Biochemist: The target is an HTH gntR-type domain-containing protein from Actinomycetes, possibly just one domain of it.

Its sequence is: MGEIDLDGPEPLFEQVAAAITRRIAAGTYQVGRRIPAVRAIADEFGVSQSTAEAAVRLLRERGLTRATHGRGTFVIAKPEEPAADA

The starting binder is a 125-residue nanobody: QLQLQESGPGLVKPSETLSLTCTVSGGSVSARFYYWGWIRQPPGKGLEWIGHILGGEITTYNPSLENRVTISVDTSKNQFSLKLSSVTAADTAVYYCARRDFYAEPGGAGSYDYRGQGTLVTVSS

Predicted complex (target, then binder):
Amino acid sequence: MGEIDLDGPEPLFEQVAAAITRRIAAGTYQVGRRIPAVRAIADEFGVSQSTAEAAVRLLRERGLTRATHGRGTFVIAKPEEPAADA
Amino acid sequence: QLQLQESGPGLVKPSETLSLTCTVSGGSVSARFYYWGWIRQPPGKGLEWIGHILGGEITTYNPSLENRVTISVDTSKNQFSLKLSSVTAADTAVYYCARRDFYAEPGGAGSYDYRGQGTLVTVSS
Repeated sequence: MGEIDLDGPEPLFEQVAAAITRRIAAGTYQVGRRIPAVRAIADEFGVSQSTAEAAVRLLRERGLTRATHGRGTFVIAKPEEPAADA
Repeated sequence: QLQLQESGPGLVKPSETLSLTCTVSGGSVSARFYYWGWIRQPPGKGLEWIGHILGGEITTYNPSLENRVTISVDTSKNQFSLKLSSVTAADTAVYYCARRDFYAEPGGAGSYDYRGQGTLVTVSS
């Protein structure tokens, strides 16, 4: 509930990336462990494989995950906390 | 404390370009886990998401507006800006600049957790 809004204006790949990032932040996917494969992500969120691929690419670009040849995608960092109020 | 302040003309003629700037203090527009965005509220209507920029780099726009919208960033001034071209009376609204966590739950305009005070832009002859 609230993870994905298929009818909303936000791009689905951003929403999927956000949902996975919340799981990383919460420790559901721990640093050093895999996230689900693209097909499993697509199936879980009810999105296309291309959407799931774009989400995983965004996670990598933000430095949260790293693809390992033949071994899947691993969590390498948690999202940083925001800077405190000035 | 994080503060966002909208600035720009409050009156724009039809067919021209609406241009607003948001000045950010107490945070960085290039912080990699924040979206910096624009939302608006037309008179008597709910909030509408216009678009956002992620980490000072990646822009995403509401599909209903994307032909007419440009969001840009000036990291040296810690500012981001909105241009909305070819305006009509339907674009009259209070415009807010705002910040959202990279991993916030979806909620359209309601998912932005910090907003400026808003600036009314009227499109009128």

Numbering runs sequentially along each chain, with no antibody scheme. Where is the site?

Structural biologist: It spans helical target residues, including E14, R22, L58 and R62, and loops near both ends of the chain. All the structures and binding effects here are computed predictions, not laboratory measurements.

Biochemist: The binder's F33, in CDR1, rests against target L64, P79 and E80. Is F33P likely to hurt the interaction?

Structural biologist: Yes, it is predicted to hurt, so F33 stays. The variant has no reliable placement, but proline probably sacrifices aromatic packing and constrains the loop.

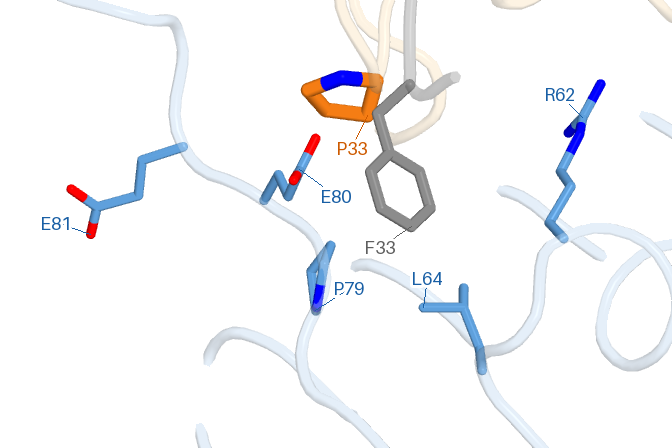
F33P near target L64, P79 and E80, with the old side chain gray, the new one orange and target residues blue. Dashes in these pictures mark polar contacts in a single prediction; only those that persist from model to model count as bonds in the text.

Biochemist: In CDR3, R99 only grazes target P82. Could R99Y weaken binding?

Structural biologist: Yes, weaker binding is expected, and we keep R99. The variant's pose is uncertain, and so faint a contact doesn't explain the loss.

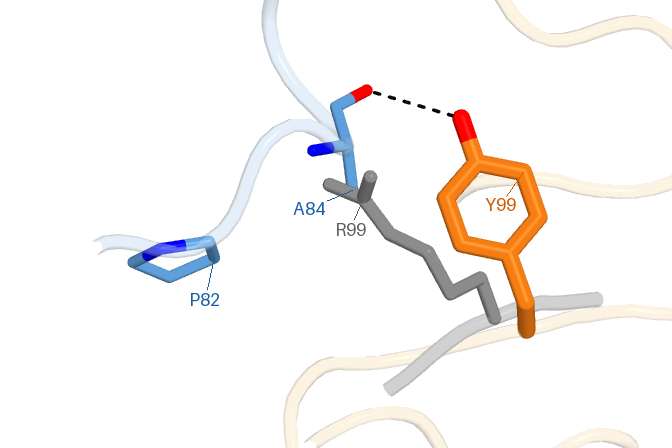
R99Y beside target P82 and A84.

Biochemist: Y34 in CDR1 lies against target P82. Does Y34F cost us anything?

Structural biologist: No, predicted binding holds about level. F34 makes no consistent target contact, so the hydroxyl and that packing seem to matter little here. With no gain, Y34 stays.

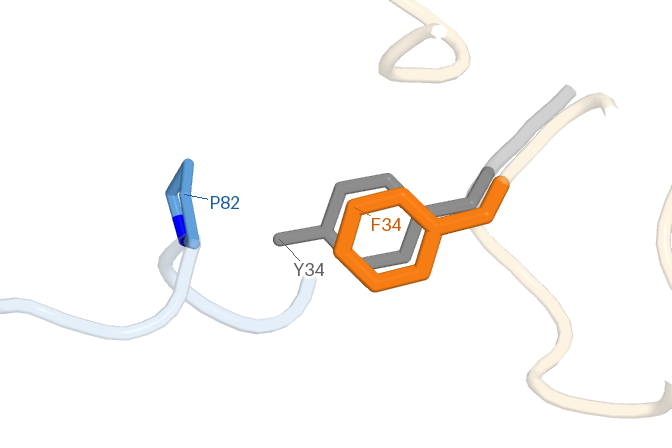
Y34F beside target P82.

Biochemist: R100 in CDR3 forms a salt bridge with target E10. Is R100L likely to hurt?

Structural biologist: Yes, the prediction worsens, and the change is dropped. No dependable pose emerges, but leucine cannot pair with a carboxylate, so losing the positive charge is a plausible cause.

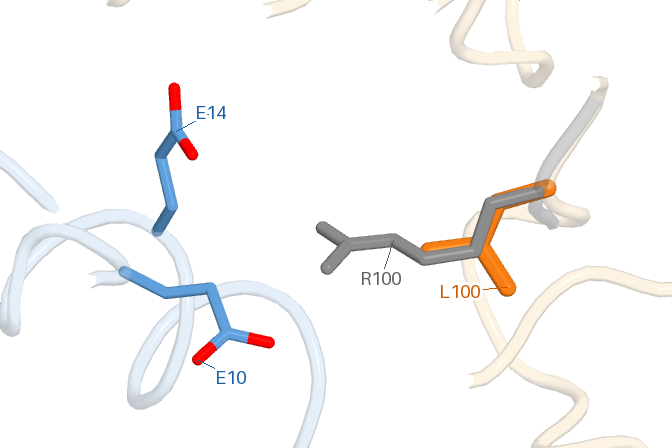
R100L laid onto the earlier design's pose, with target E10 and E14.

Biochemist: E105 in CDR3 sits against target R22. Could E105Y weaken the interaction?

Structural biologist: Unlikely; it is predicted to strengthen it, making this the best design so far. Y105 keeps the R22 contact and adds target E3. A neutral ring may suit a spot where it can lie along arginine without repelling nearby glutamate.

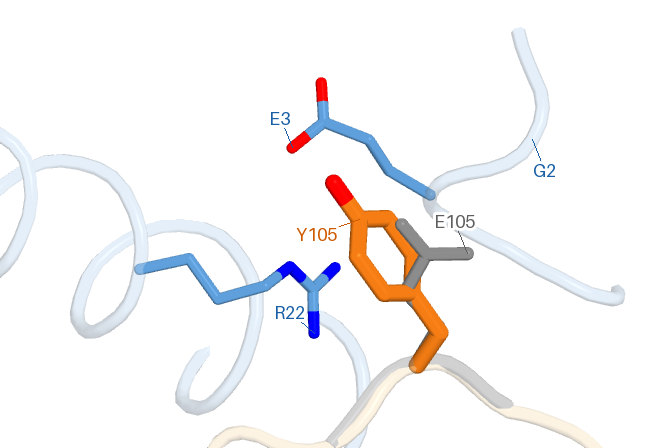
E105Y with target G2, E3 and R22.

Biochemist: T60 in CDR2 touches target P11 and hydrogen-bonds to E14. Does adding T60S cost any binding?

Structural biologist: No, it gains in the model and is carried forward. Serine keeps both contacts, while binder W49 gains packing against target E10, and binder D101 against target P82. Removing the methyl group may let the surfaces settle together.

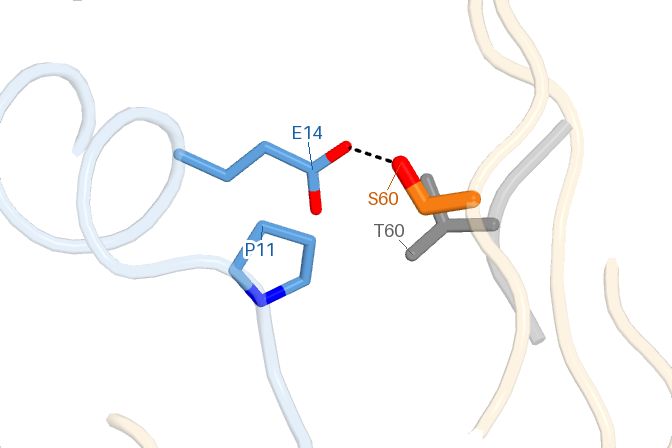
T60S with target P11 and E14.

Biochemist: I58 in CDR2 just brushes target L58 and E61. Would I58R hurt the interaction?

Structural biologist: Yes, the predicted loss is large, so I58 remains. The variant cannot be placed with confidence. A long, charged side chain may fit poorly here, though those light contacts don't establish why.

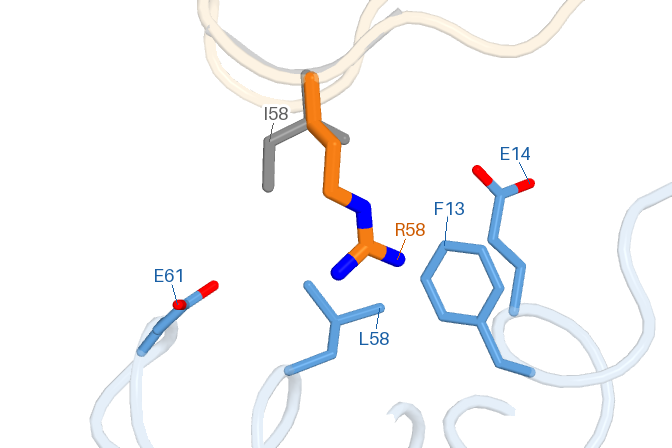
I58R laid onto the earlier design's pose, with target F13, E14, L58 and E61.

Biochemist: P106 in CDR3 nestles against target E3, I4, D5 and Q15. Could P106K weaken binding?

Structural biologist: Yes, it is expected to weaken it greatly, and proline stays. The pose is unresolved. Despite the acidic neighbours, proline's compact, rigid shape probably matters more than a positive charge.

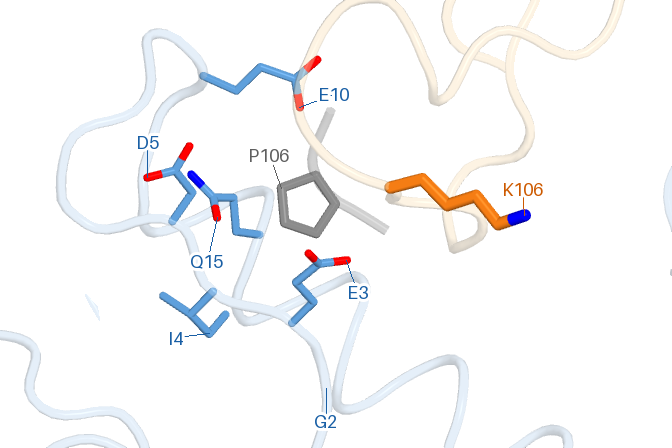
P106K with target E3, I4, D5 and Q15.

Biochemist: In CDR3, R100 now only skims target E10 and E14, while the G107 backbone hydrogen-bonds to E10. Do R100K and G107R together cost us anything?

Structural biologist: No, computed binding improves, and both join the best design so far. K100 forms a salt bridge with E10, while R107 trades the backbone bond for contact with target M1. Lysine may reach E10 more comfortably, but neither change can be credited alone.

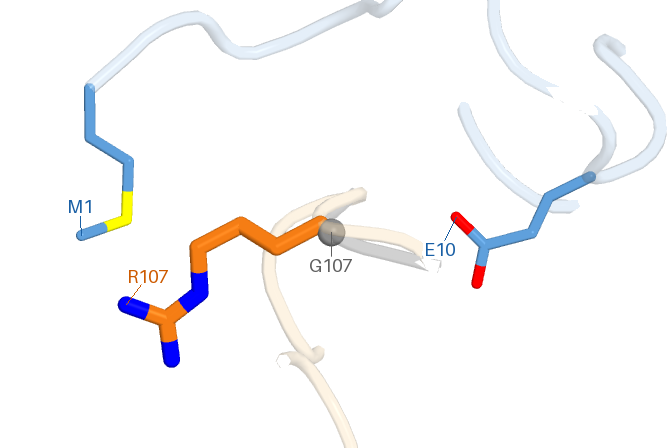
G107R with target M1 and E10.

Biochemist: D101 in CDR3 now has only a glancing contact with target P82. Is D101S likely to hurt?

Structural biologist: No, it is predicted to help, and we keep it. S101 still only grazes P82, and binder G108 loses a backbone hydrogen bond to target E10, so the contacts don't explain the gain. Shedding negative charge near an acidic target might contribute.

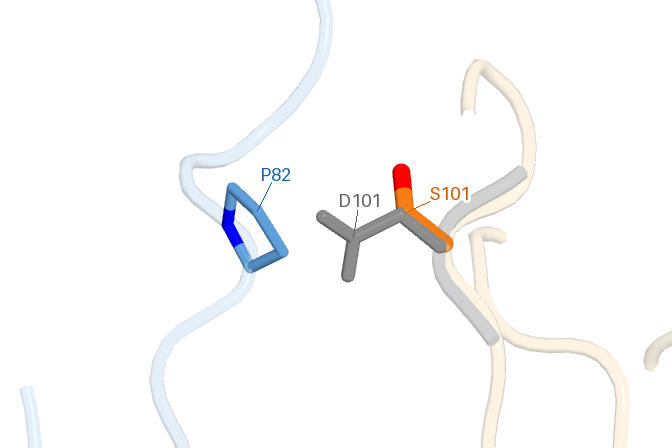
D101S beside target P82.

Biochemist: The binder's Y105 currently leans on target R22. Could Y105N weaken the interaction?

Structural biologist: Yes, the modelled interaction weakens, so tyrosine stays. N105 scarcely reaches target G2 and R22. Like the original glutamate, it lacks the broad ring that seems to suit this position.

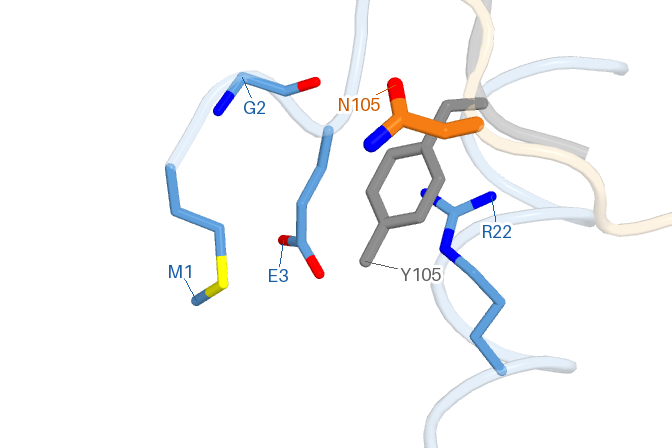
Y105N with target G2, E3 and R22.

Biochemist: L54 in CDR2 meets target L58. Does L54M cost any binding?

Structural biologist: Yes, predicted binding falls, and we retain leucine. M54 touches target L58 and R62, but binder E57 loses its salt bridge to R62. The longer side chain may disturb that pairing.

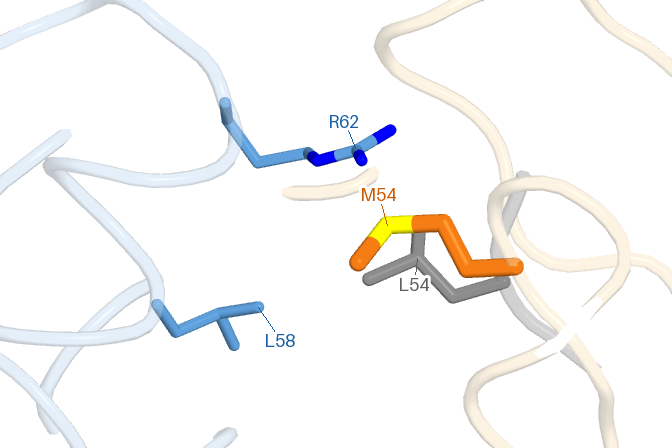
L54M with target L58 and R62.

Biochemist: E57 in CDR2 makes that bridge to target R62, and R107 in CDR3 now lightly touches target M1 and E10. Are E57P and R107Y together likely to hurt?

Structural biologist: Yes, they are predicted to hurt, and neither is kept. P57 has no lasting target contact. Y107 lies against target E3 and Q15, hydrogen-bonding to their backbones and to R22. Binder Y105 and G108 gain hydrogen bonds to target G2 and E10, respectively. However, binder P106 loses target E3, I4 and D5. The lost packing and bridge may outweigh the new bonds, though this variant cannot separate the changes.

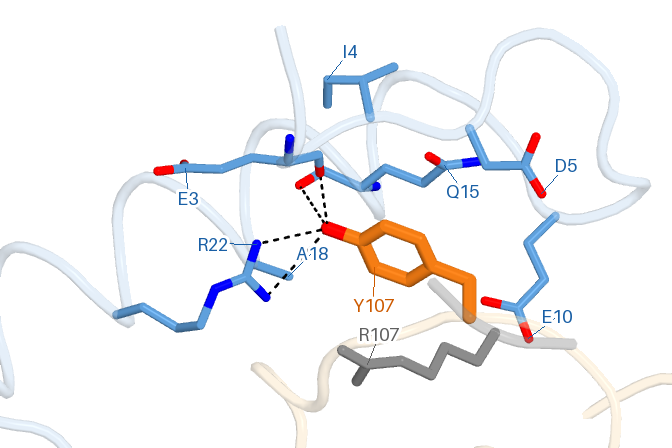
R107Y with target E3, Q15 and R22.

Biochemist: Could R107Y alone, replacing that lightly engaged arginine, weaken binding?

Structural biologist: Yes, it too is expected to weaken it, so R107 stays. Y107 makes the same new contacts, and P106 again loses E3, I4 and D5. Tyrosine seems to compete with proline for this stretch of the target, so extra hydrogen bonds need not mean a better interface.

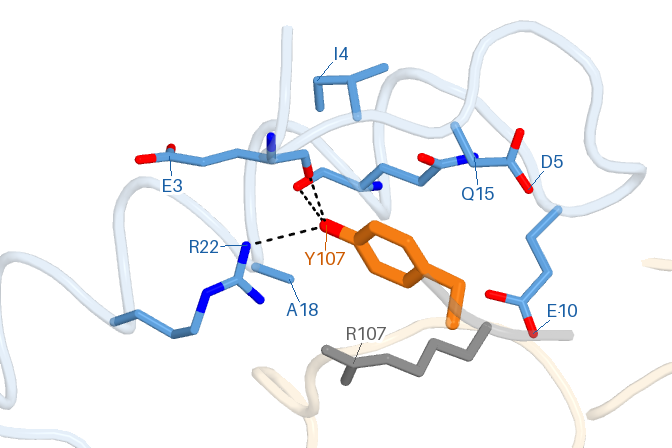
R107Y with target E3, I4, D5, Q15 and R22.

Biochemist: Back at binder L54, against target L58, does L54V cost us anything?

Structural biologist: Yes, a great deal of predicted binding, so leucine remains. V54 contacts target R62 instead of L58, the bridge from binder E57 disappears, and binder Y103 loses target A18. Both a longer and a shorter replacement break that bridge, suggesting that leucine's particular shape matters.

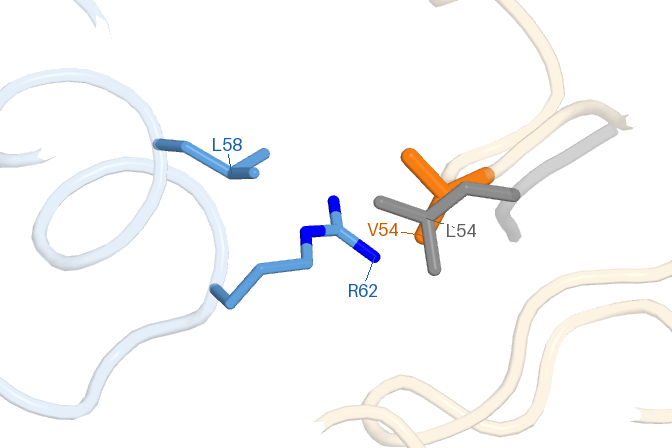
L54V with target L58 and R62.

Biochemist: Y103 in CDR3 lies across target A18, T21, R22 and P79, with its backbone hydrogen-bonded to R22. Binder P106 covers target E3, I4, D5 and Q15. Would Y103H with P106K hurt the interaction?

Structural biologist: Yes, severely in the prediction, and both are discarded. There is no trustworthy pose to inspect. P106K alone is very damaging in an earlier variant, so the histidine's share is unknown.

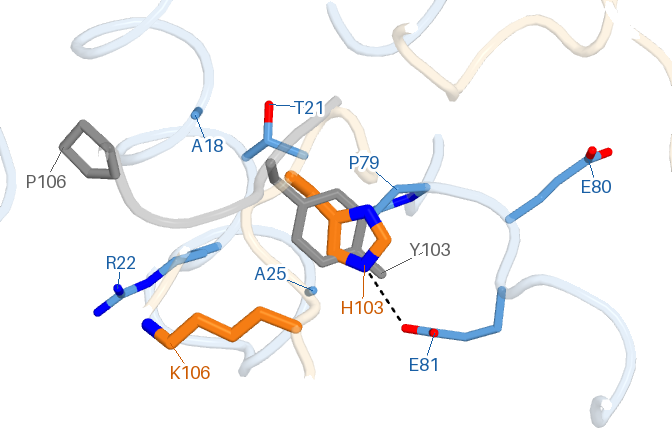
Y103H and P106K, with target A18, T21, R22 and P79.

Biochemist: S101 in CDR3 hardly reaches target P82. Could S101F weaken binding?

Structural biologist: Yes, modelled binding weakens, and serine stays. F101 does settle against P82, so that contact doesn't explain the loss. A bulky ring may strain the loop.

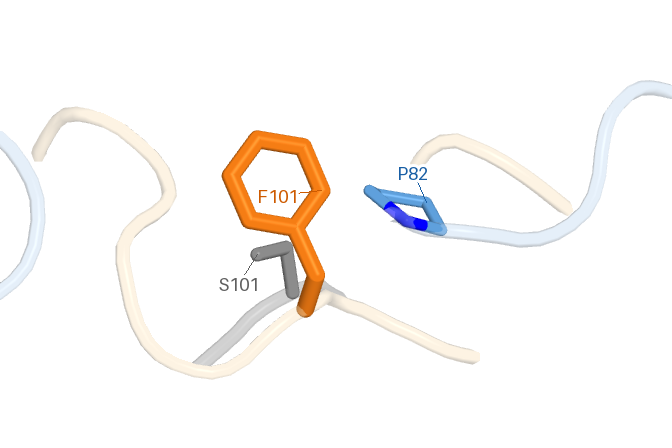
S101F beside target P82.

Biochemist: Which design is best overall?

Structural biologist: The one carrying T60S, R100K, D101S, E105Y and G107R. It is predicted to bind far better than the start, with moderate confidence in its interface.

Its sequence is: QLQLQESGPGLVKPSETLSLTCTVSGGSVSARFYYWGWIRQPPGKGLEWIGHILGGEITSYNPSLENRVTISVDTSKNQFSLKLSSVTAADTAVYYCARKSFYAYPRGAGSYDYRGQGTLVTVSS

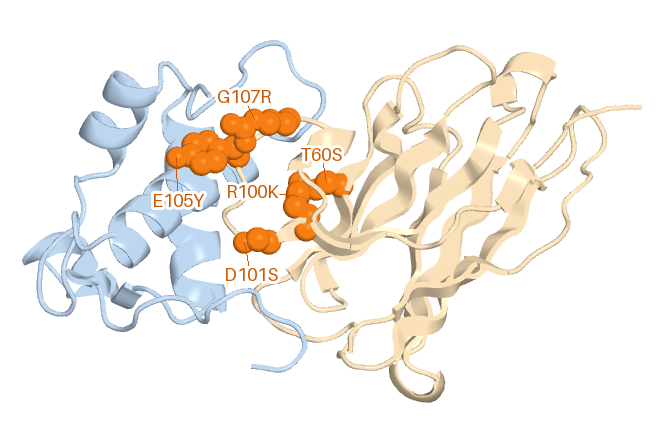
The whole final complex, with the target pale blue, the binder pale orange and side chains that differ from the start as orange spheres.

Biochemist: What does this target want from a binder?

Structural biologist: The predictions favor rings spread over its surface: binder F33 against target L64 and P79, F102 and Y103 around target T21, and Y105 against target R22. They also favor paired charges, with binder K100 meeting target E10 and binder E57 meeting target R62. Target E14 takes hydrogen bonds from binder H52 and S60. Some of these roles, including those of H52 and F102, rest on modelled contacts alone.

Shape appears just as important. On the binder, the predictions prefer leucine at 54, proline at 106, and small, polar serine at 60 and 101. They disfavor proline at 33, arginine at 58, tyrosine at 99, leucine at 100 and phenylalanine at 101. They also argue against gaining contacts at a neighbour's expense, as tyrosine at 107 does with P106 and methionine at 54 does with E57.